The starting design was a 63-residue minibinder that lay against its target, a DUF6876 domain-containing protein from Methanoregula, with one strand and one helix.

Target sequence: MISALDLKSSLSHFTGTSRYLRDPFTGLMHTDGIEHLAECAGANWLITDIGAIFRLHPNVKGVPFQLWTLTVSEDNTAVLTCREDCDTPVLYEQRYQYTDFPVGTWKMYLIDGVLMVPSEY

Starting binder sequence: KKRRRIEMIFNDKEVKRPEETALEMGREFVQIREERGYKVIDWYIEKLPNGNRVLVIEYEEEQ

This is the structural model for those sequences.
């Protein structure tokens, strides 16, 4: 299992990608950095969950700039949230009883329909 | 096989048509799990005293 520190470090190497990928279940477009995150953390479920919410939730789907945050606790629970900005109200919250995703706070931007890691913005 | 639980939170005061939204998203999330080969055990919506609506999905994940 990759450590949170190692994963954070490897993600910082993804900057300014021109390659885009598509989640096969929801069609959500994402970057190489997101693909790396999903592969290393075993987290394709995260991309698909975000894609489904982005497509269907009335308060999310029309928002052009979104901050998605996955917060994983030491007890292996997690909370996924969507906001328009770091200091705005939560638009959507989802809780996971268990995940083996590395502990910590993991930010992603969804910008004009493309999910990316912050270093790629 | 491991049992998993997801809780999707809908604030009835801020989400338009919150019951319809929760049902639509619940159906999608169930379909996605089934397409990945997971077995969905149950899913349902509870309305909490604080005005929130919670959609719960319980499923089995392959080891």
């Amino acid at each position: 299992m990759i450590s949170a520190l190692d994963l954070k470090s490897s993600l910082s190497h993804f900057t300014g990608t021109s390659r885009y990928l598509r989640d096969p279940f929801t069609g959500l477009m994402h970057t190489d950095g997101i693909e790396h995150l999903a592969e290393c953390a075993g987290a394709n479920w995260l991309i698909t969950d975000i894609g489904a919410i982005f497509r269907l939730h009335p308060n999310v789907k029309g928002v052009p700039f979104q901050l998605w945050t996955l917060t994983v606790s030491e007890d292996n629970t997690a909370v996924l949230t969507c906001r328009e900005d770091c200091d705005t109200p939560v638009l959507y919250e989802q809780r996971y009883q268990y995940t083996d995703f590395p502990v910590g706070t993991w930010k992603m931007y969804l910008i004009d329909g493309v999910l990316m890691v912050p270093s790629e913005y | 096989k491991k049992r998993r639980r997801i809780e999707m939170i809908f604030n009835d005061k801020e989400v338009k048509r919150p019951e319809e939204t929760a049902l639509e998203m619940g159906r999608e999330f169930v379909q996605i799990r089934e397409e990945r080969g997971y077995k969905v055990i149950d899913w349902y919506i509870e309305k909490l005293p604080n005005g929130n609506r919670v959609l719960v999905i319980e499923y089995e994940e392959e080891q």

The binder's first strand ran along the target's edge, with Arg5, Glu7 and Ile9 making backbone hydrogen bonds to target Gln97, Arg95 and Glu93. The binder's helix crossed a largely hydrophobic patch around target Ala52, Ile53 and Leu56 and reached target Phe25. Every structure and every effect on binding described here was computed by a model, and none was measured.

The first step combined Glu14→Gly, Arg33→Phe and Gln63→Asn. Glu14 had made a backbone hydrogen bond to target Asn59, Arg33 had formed a salt bridge with target Asp49, and Gln63 had no stable contact. The modelled interface deteriorated sharply, and the binder could no longer be placed reliably. Losing the salt bridge or loosening the loop with glycine could each be responsible.

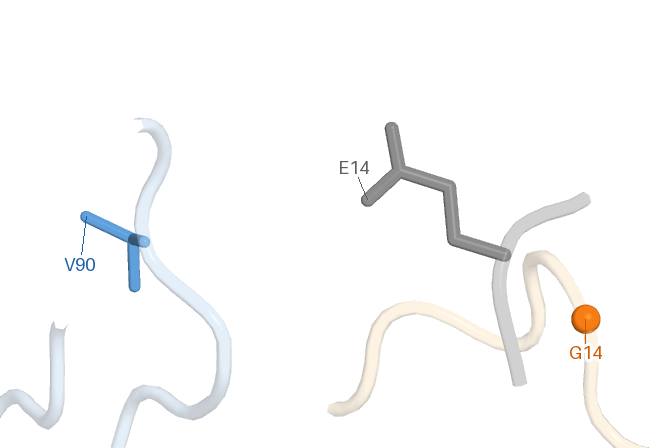
Glu14→Gly near target Val90, laid onto the earlier design's pose, with old side chains gray, new ones orange and target residues blue. These views use one predicted model apiece and draw its polar contacts as dashes; the text counts only contacts that most of the models share.

Next came Phe29→Met, in the binder's helix, where the ring had rested against target Asp49, Ala52, Ile53 and Gln94. The modelled interface deteriorated. Methionine kept only Ala52, and binder Met25 lost touch with target Ile53 and Tyr92. A flexible chain may have been a poor substitute for the rigid ring.

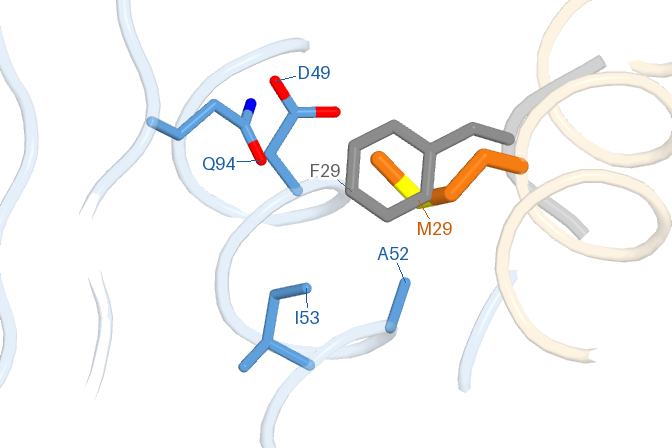
Phe29→Met with target Asp49, Ala52, Ile53 and Gln94.

Phe29→Val replaced the same ring, with the same four partners, by a short branched side chain. The modelled interface improved, and this became the best design so far. Valine only grazed target Ala52 and Leu56, while binder Ile32 gained contact with target Thr26 and binder Arg36 settled against target Thr48. A compact residue may have let the helix seat differently, though other contacts were lost and the explanation is uncertain.

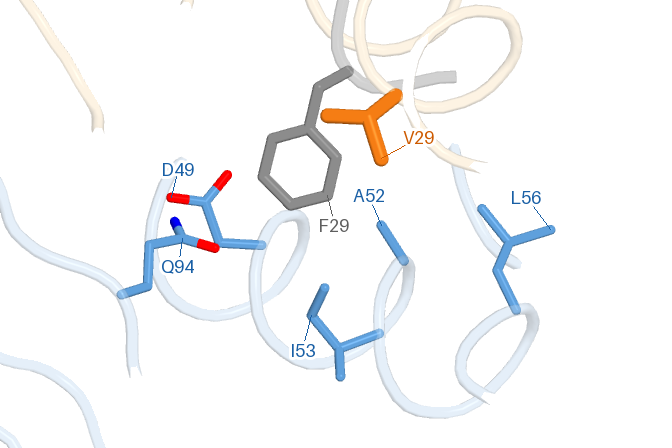
Phe29→Val with target Asp49, Ala52, Ile53, Leu56 and Gln94.

With Val29 in place, the following step was Met8→Leu, at a strand residue lying against target Tyr92 and Gln94. The modelled interface deteriorated badly, leaving no dependable pose. Leucine is similarly hydrophobic but branched, so the site may need methionine's slender, adaptable shape.

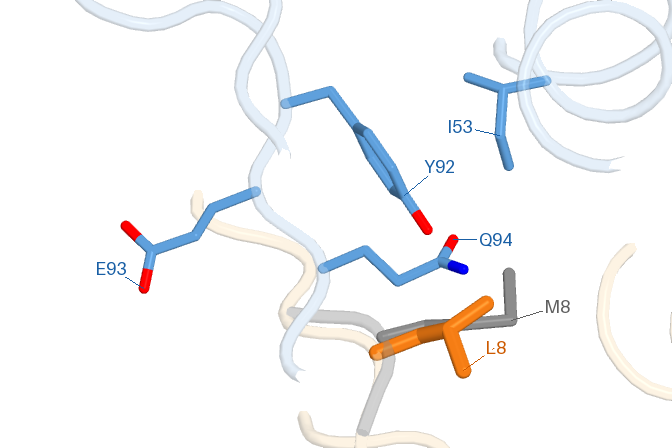
Met8→Leu with target Ile53, Tyr92, Glu93 and Gln94.

Phe10→Lys altered a strand residue that by now only brushed target His57. Here too the modelled interface deteriorated severely, and the binder's position became uncertain. So light a contact does not explain this. The ring may have supported the binder's own fold, or the site may not tolerate a charge.

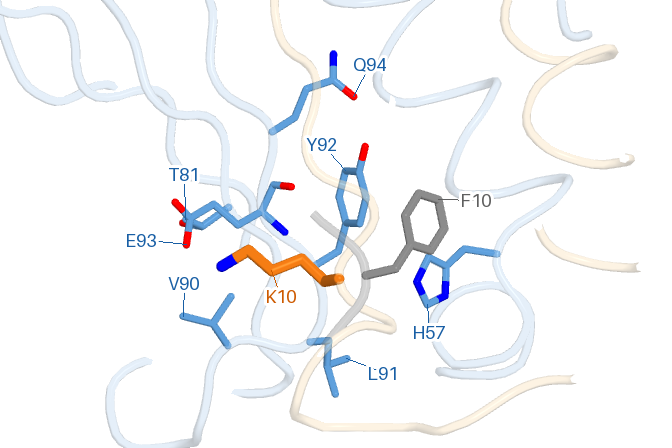
Phe10→Lys near target His57 and Tyr92, laid onto the earlier design's pose.

Arg4→Leu, Glu7→Asp and Ile9→Arg then came together in the first strand. Arg4 had leaned on target Tyr98, while Glu7 and Ile9 had paired with the backbone of target Arg95 and Glu93. The result was a steep deterioration of the modelled interface, with no reliable placement. Aspartate suits strands poorly and isoleucine suits them well, so the pairing may have been undermined, but no single change can be blamed.

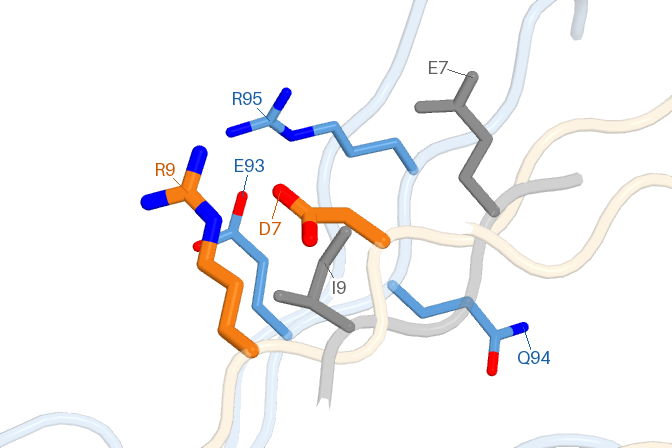
Ile9→Arg and Glu7→Asp beside target Glu93, Gln94 and Arg95, laid onto the earlier design's pose.

Glu35→Lys reversed the charge of a helix residue touching target Phe25. The modelled interface was essentially unchanged, and Glu35 stayed. Lysine touched the same ring, suggesting that the contact relied on the side chain's hydrocarbon portion more than its charge.

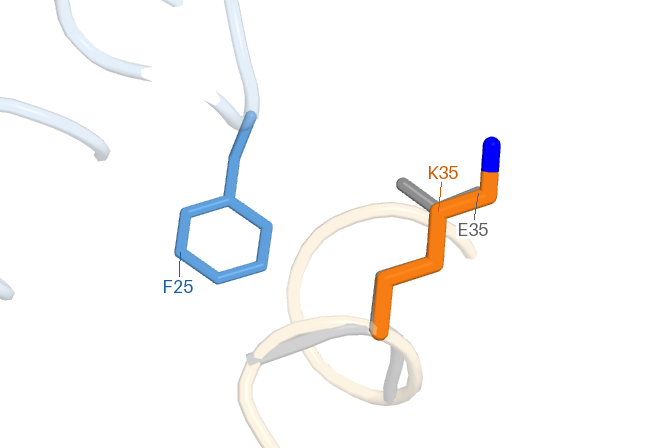
Glu35→Lys beside target Phe25.

Another step joined Val29→Ile, Ile32→Val and Glu61→Tyr. In the helix, Val29 had been lightly touching target Ala52 and Leu56, and Ile32 had rested on target Thr26. Glu61, in the third strand, had just reached target Tyr98. The modelled interface deteriorated greatly, and no trustworthy pose emerged. Shifting bulk between neighbouring helix turns might have spoiled the fit, although the tyrosine could also be the cause.

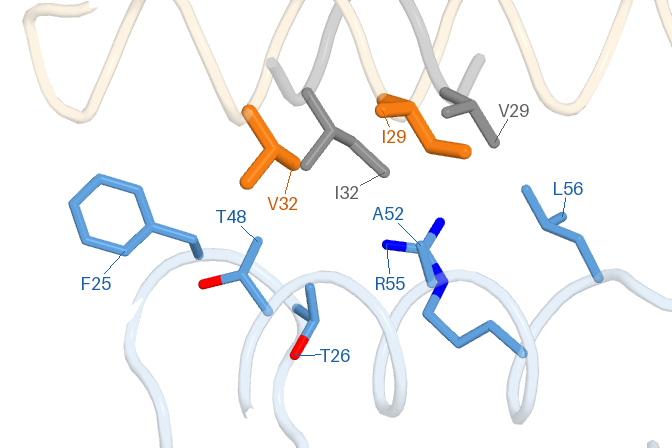
Ile32→Val and Val29→Ile with target Phe25, Thr26, Thr48, Ala52, Arg55 and Leu56.

Met25→Ser, Val29→Tyr and Arg36→Ile all fell along the helix. Met25 had covered target Leu56 and His57, Val29 had skimmed target Ala52 and Leu56, and Arg36 had lain against target Phe25, Asn44 and Thr48. Together they made the modelled interface deteriorate markedly. Serine scarcely reached Leu56, whereas tyrosine hydrogen-bonded to target Asp49 and Gln94, and isoleucine met target Phe25, Trp45 and Thr48. The new contacts may not have repaid the lost hydrophobic cover at position 25, or tyrosine may have been too bulky.

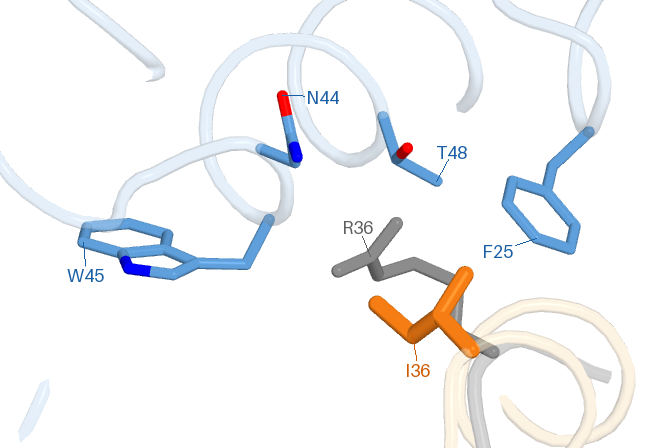
Arg36→Ile with target Phe25, Asn44, Trp45 and Thr48.

Met25→Phe changed only the residue lying over target Leu56 and His57. A large deterioration of the modelled interface followed. The ring kept both partners and added target Ile53, but binder Glu35 lost target Phe25. A stiff ring perhaps shifted the helix, and touching more of the target did not mean fitting it better.

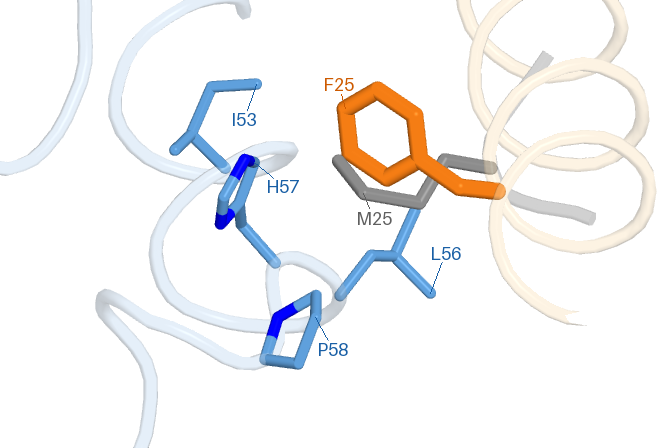
Met25→Phe with target Ile53, Leu56, His57 and Pro58.

Arg4→Tyr, Ile6→Met and Arg36→Met were then made together. In the strand, Arg4 had contacted target Tyr98, and Ile6 target Gln94 and Tyr96. In the helix, Arg36 had contacted target Phe25, Asn44 and Thr48. The modelled interface improved, and all three were carried forward in the best design so far. Tyr4 lay against Tyr98, Met6 against Tyr96, and Met36 against Phe25, Thr48 and now target Trp45, although binder Arg5 lost a hydrogen bond to target Gln97. Uncharged side chains plausibly suited these aromatic surfaces better than arginine, but the credit cannot be divided.

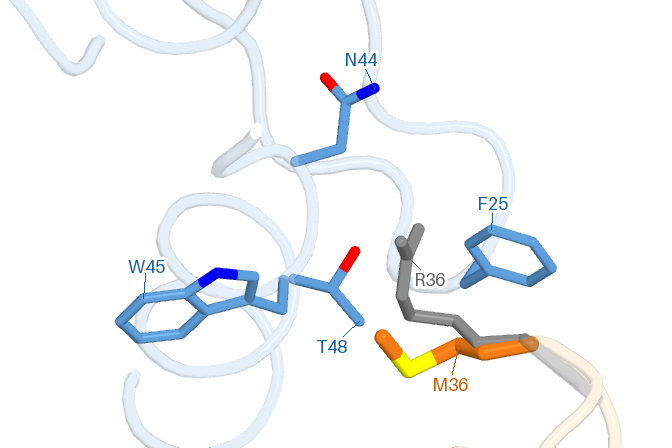
Arg36→Met with target Phe25, Asn44, Trp45 and Thr48.

Ile32→Leu concerned a helix residue now in only glancing contact with target Phe25, Thr26, Thr48, Ala52 and Arg55. The modelled interface held steady, so Ile32 remained. Leucine sat more firmly against Phe25, Thr26 and Thr48, yet either shape apparently served.

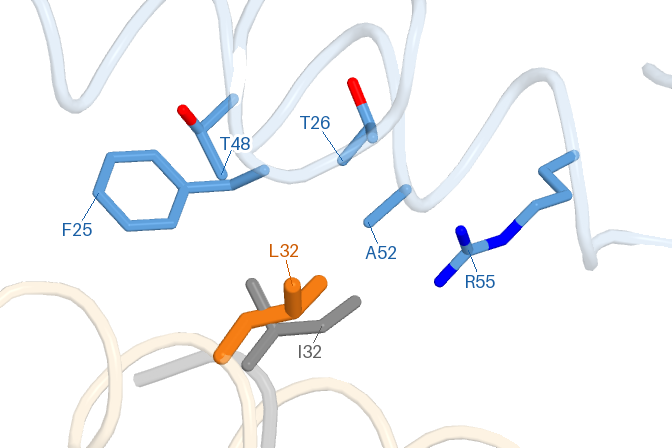
Ile32→Leu with target Phe25, Thr26, Thr48, Ala52 and Arg55.

Lys2→Phe, Met25→Arg and Glu35→Arg formed the next step. The old residues had touched target Tyr98 (faintly), Leu56 and His57, and Phe25, respectively. The modelled interface deteriorated heavily. Phe2 found no lasting partner, while Arg35 stayed on target Phe25 and hydrogen-bonded to its backbone. Arg25 left its patch for target Pro58, and binder Glu14 and Thr21 lost their contacts with target Asn59 and Pro58. Since position 35 had tolerated lysine, the charge at position 25 is the likelier culprit, though it was not tested alone.

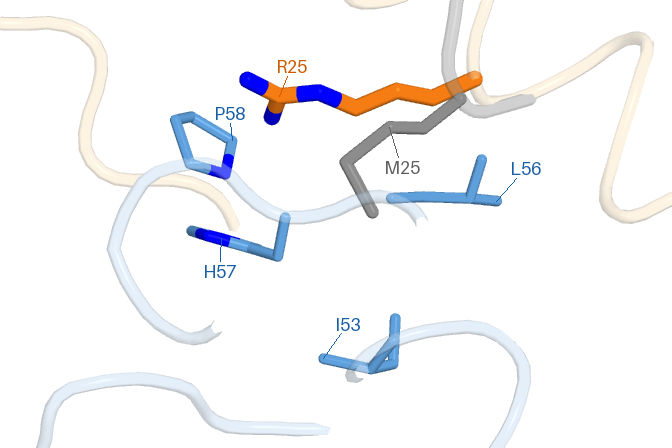
Met25→Arg with target Ile53, Leu56, His57 and Pro58.

Val54→Met changed a third-strand residue with no consistent target contact. It made no real difference to the modelled interface and was not kept. Methionine also stayed clear of the target, which probably explains the indifference.

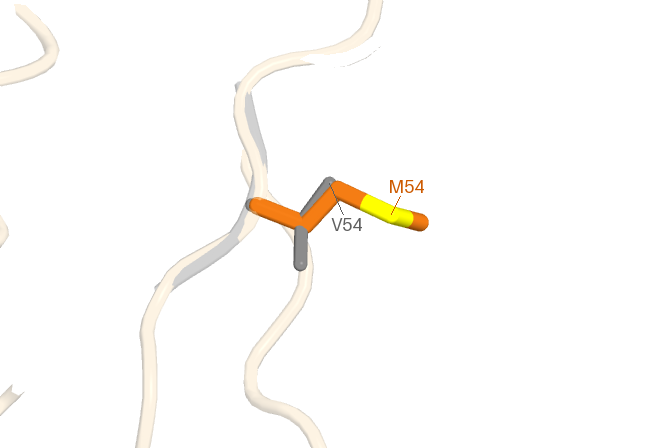
Val54→Met, with no target residue close enough to be drawn.

Glu7→Arg, Arg33→His and Met36→Phe spanned strand and helix. Glu7 had paired with the backbone of target Arg95, Arg33 had bridged to target Asp49, and Met36 had nestled against target Phe25, Trp45 and Thr48. The modelled interface deteriorated drastically, and the binder had no well-defined position. Histidine is shorter than arginine and mostly neutral, so it probably could not keep the salt bridge. Repulsion from target Arg95 or crowding by the new ring may also have contributed.

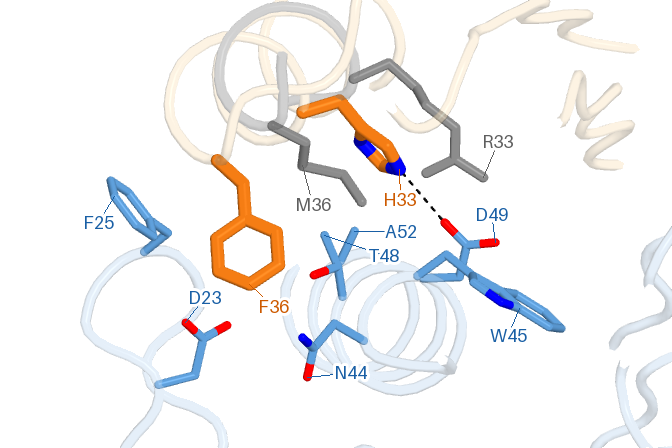
Met36→Phe and Arg33→His with target Phe25, Trp45, Thr48 and Asp49.

Glu7→Ser shortened the residue paired with target Arg95. The modelled interface stayed about the same, and Glu7 was retained. Serine preserved the backbone hydrogen bond, suggesting that the pairing did not require glutamate's charge.

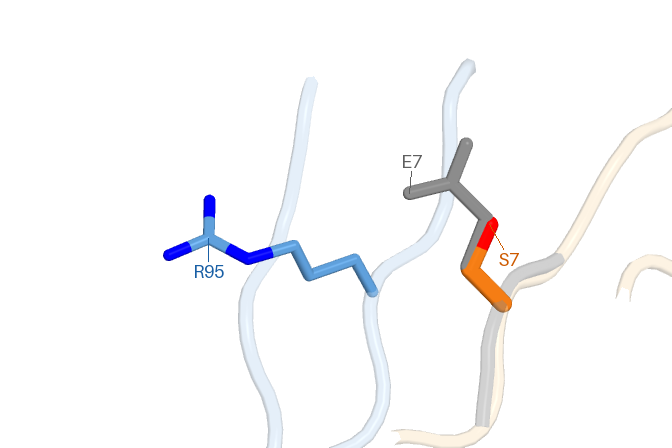
Glu7→Ser beside target Arg95.

Met25→Ile put a branched side chain where methionine had met target Leu56 and His57. No appreciable change in the modelled interface resulted, so Met25 stayed. Isoleucine kept both contacts, and binder Phe10 regained target His57. A medium-sized, non-aromatic hydrophobic residue seemed to be what this site accepted.

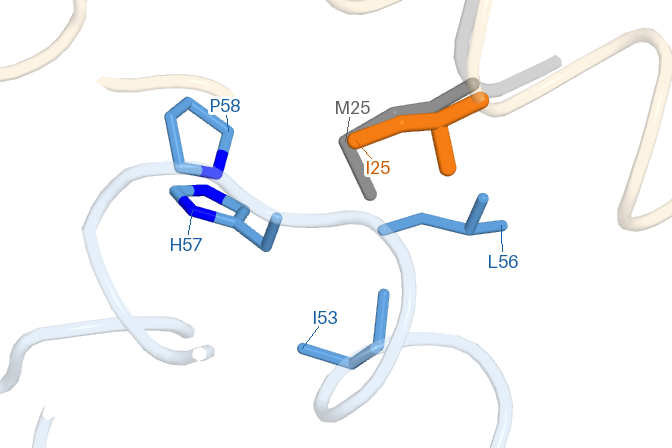
Met25→Ile with target Ile53, Leu56, His57 and Pro58.

The best design overall carried Arg4→Tyr, Ile6→Met, Phe29→Val and Arg36→Met. Its modelled interface was confidently predicted and greatly improved over the start.

Final binder sequence: KKRYRMEMIFNDKEVKRPEETALEMGREVVQIREEMGYKVIDWYIEKLPNGNRVLVIEYEEEQ

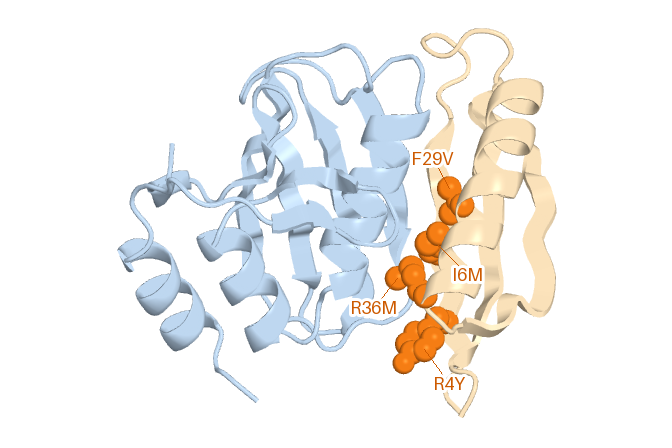
The whole final complex, with the target pale blue, the binder pale orange and side chains that differ from the start as orange spheres.

For this target, the predictions favor a binder strand paired through positions 5, 7 and 9 with target Gln97, Arg95 and Glu93. Along it they favor Met8 over leucine against target Tyr92 and Gln94, and Phe10 over lysine. On the helix, they favor methionine or isoleucine at 25 over target Leu56 and His57, and compact valine at 29. Tyr4, Met6 and Met36, facing the target's aromatic residues, are supported only as a set. Arg33 looks worth keeping opposite target Asp49, although it was never changed alone. Positions 7, 32 and 35 tolerated serine, leucine and lysine, respectively. The predictions argue against methionine at 29 and phenylalanine at 25 and, less certainly, against small polar or charged residues at 25.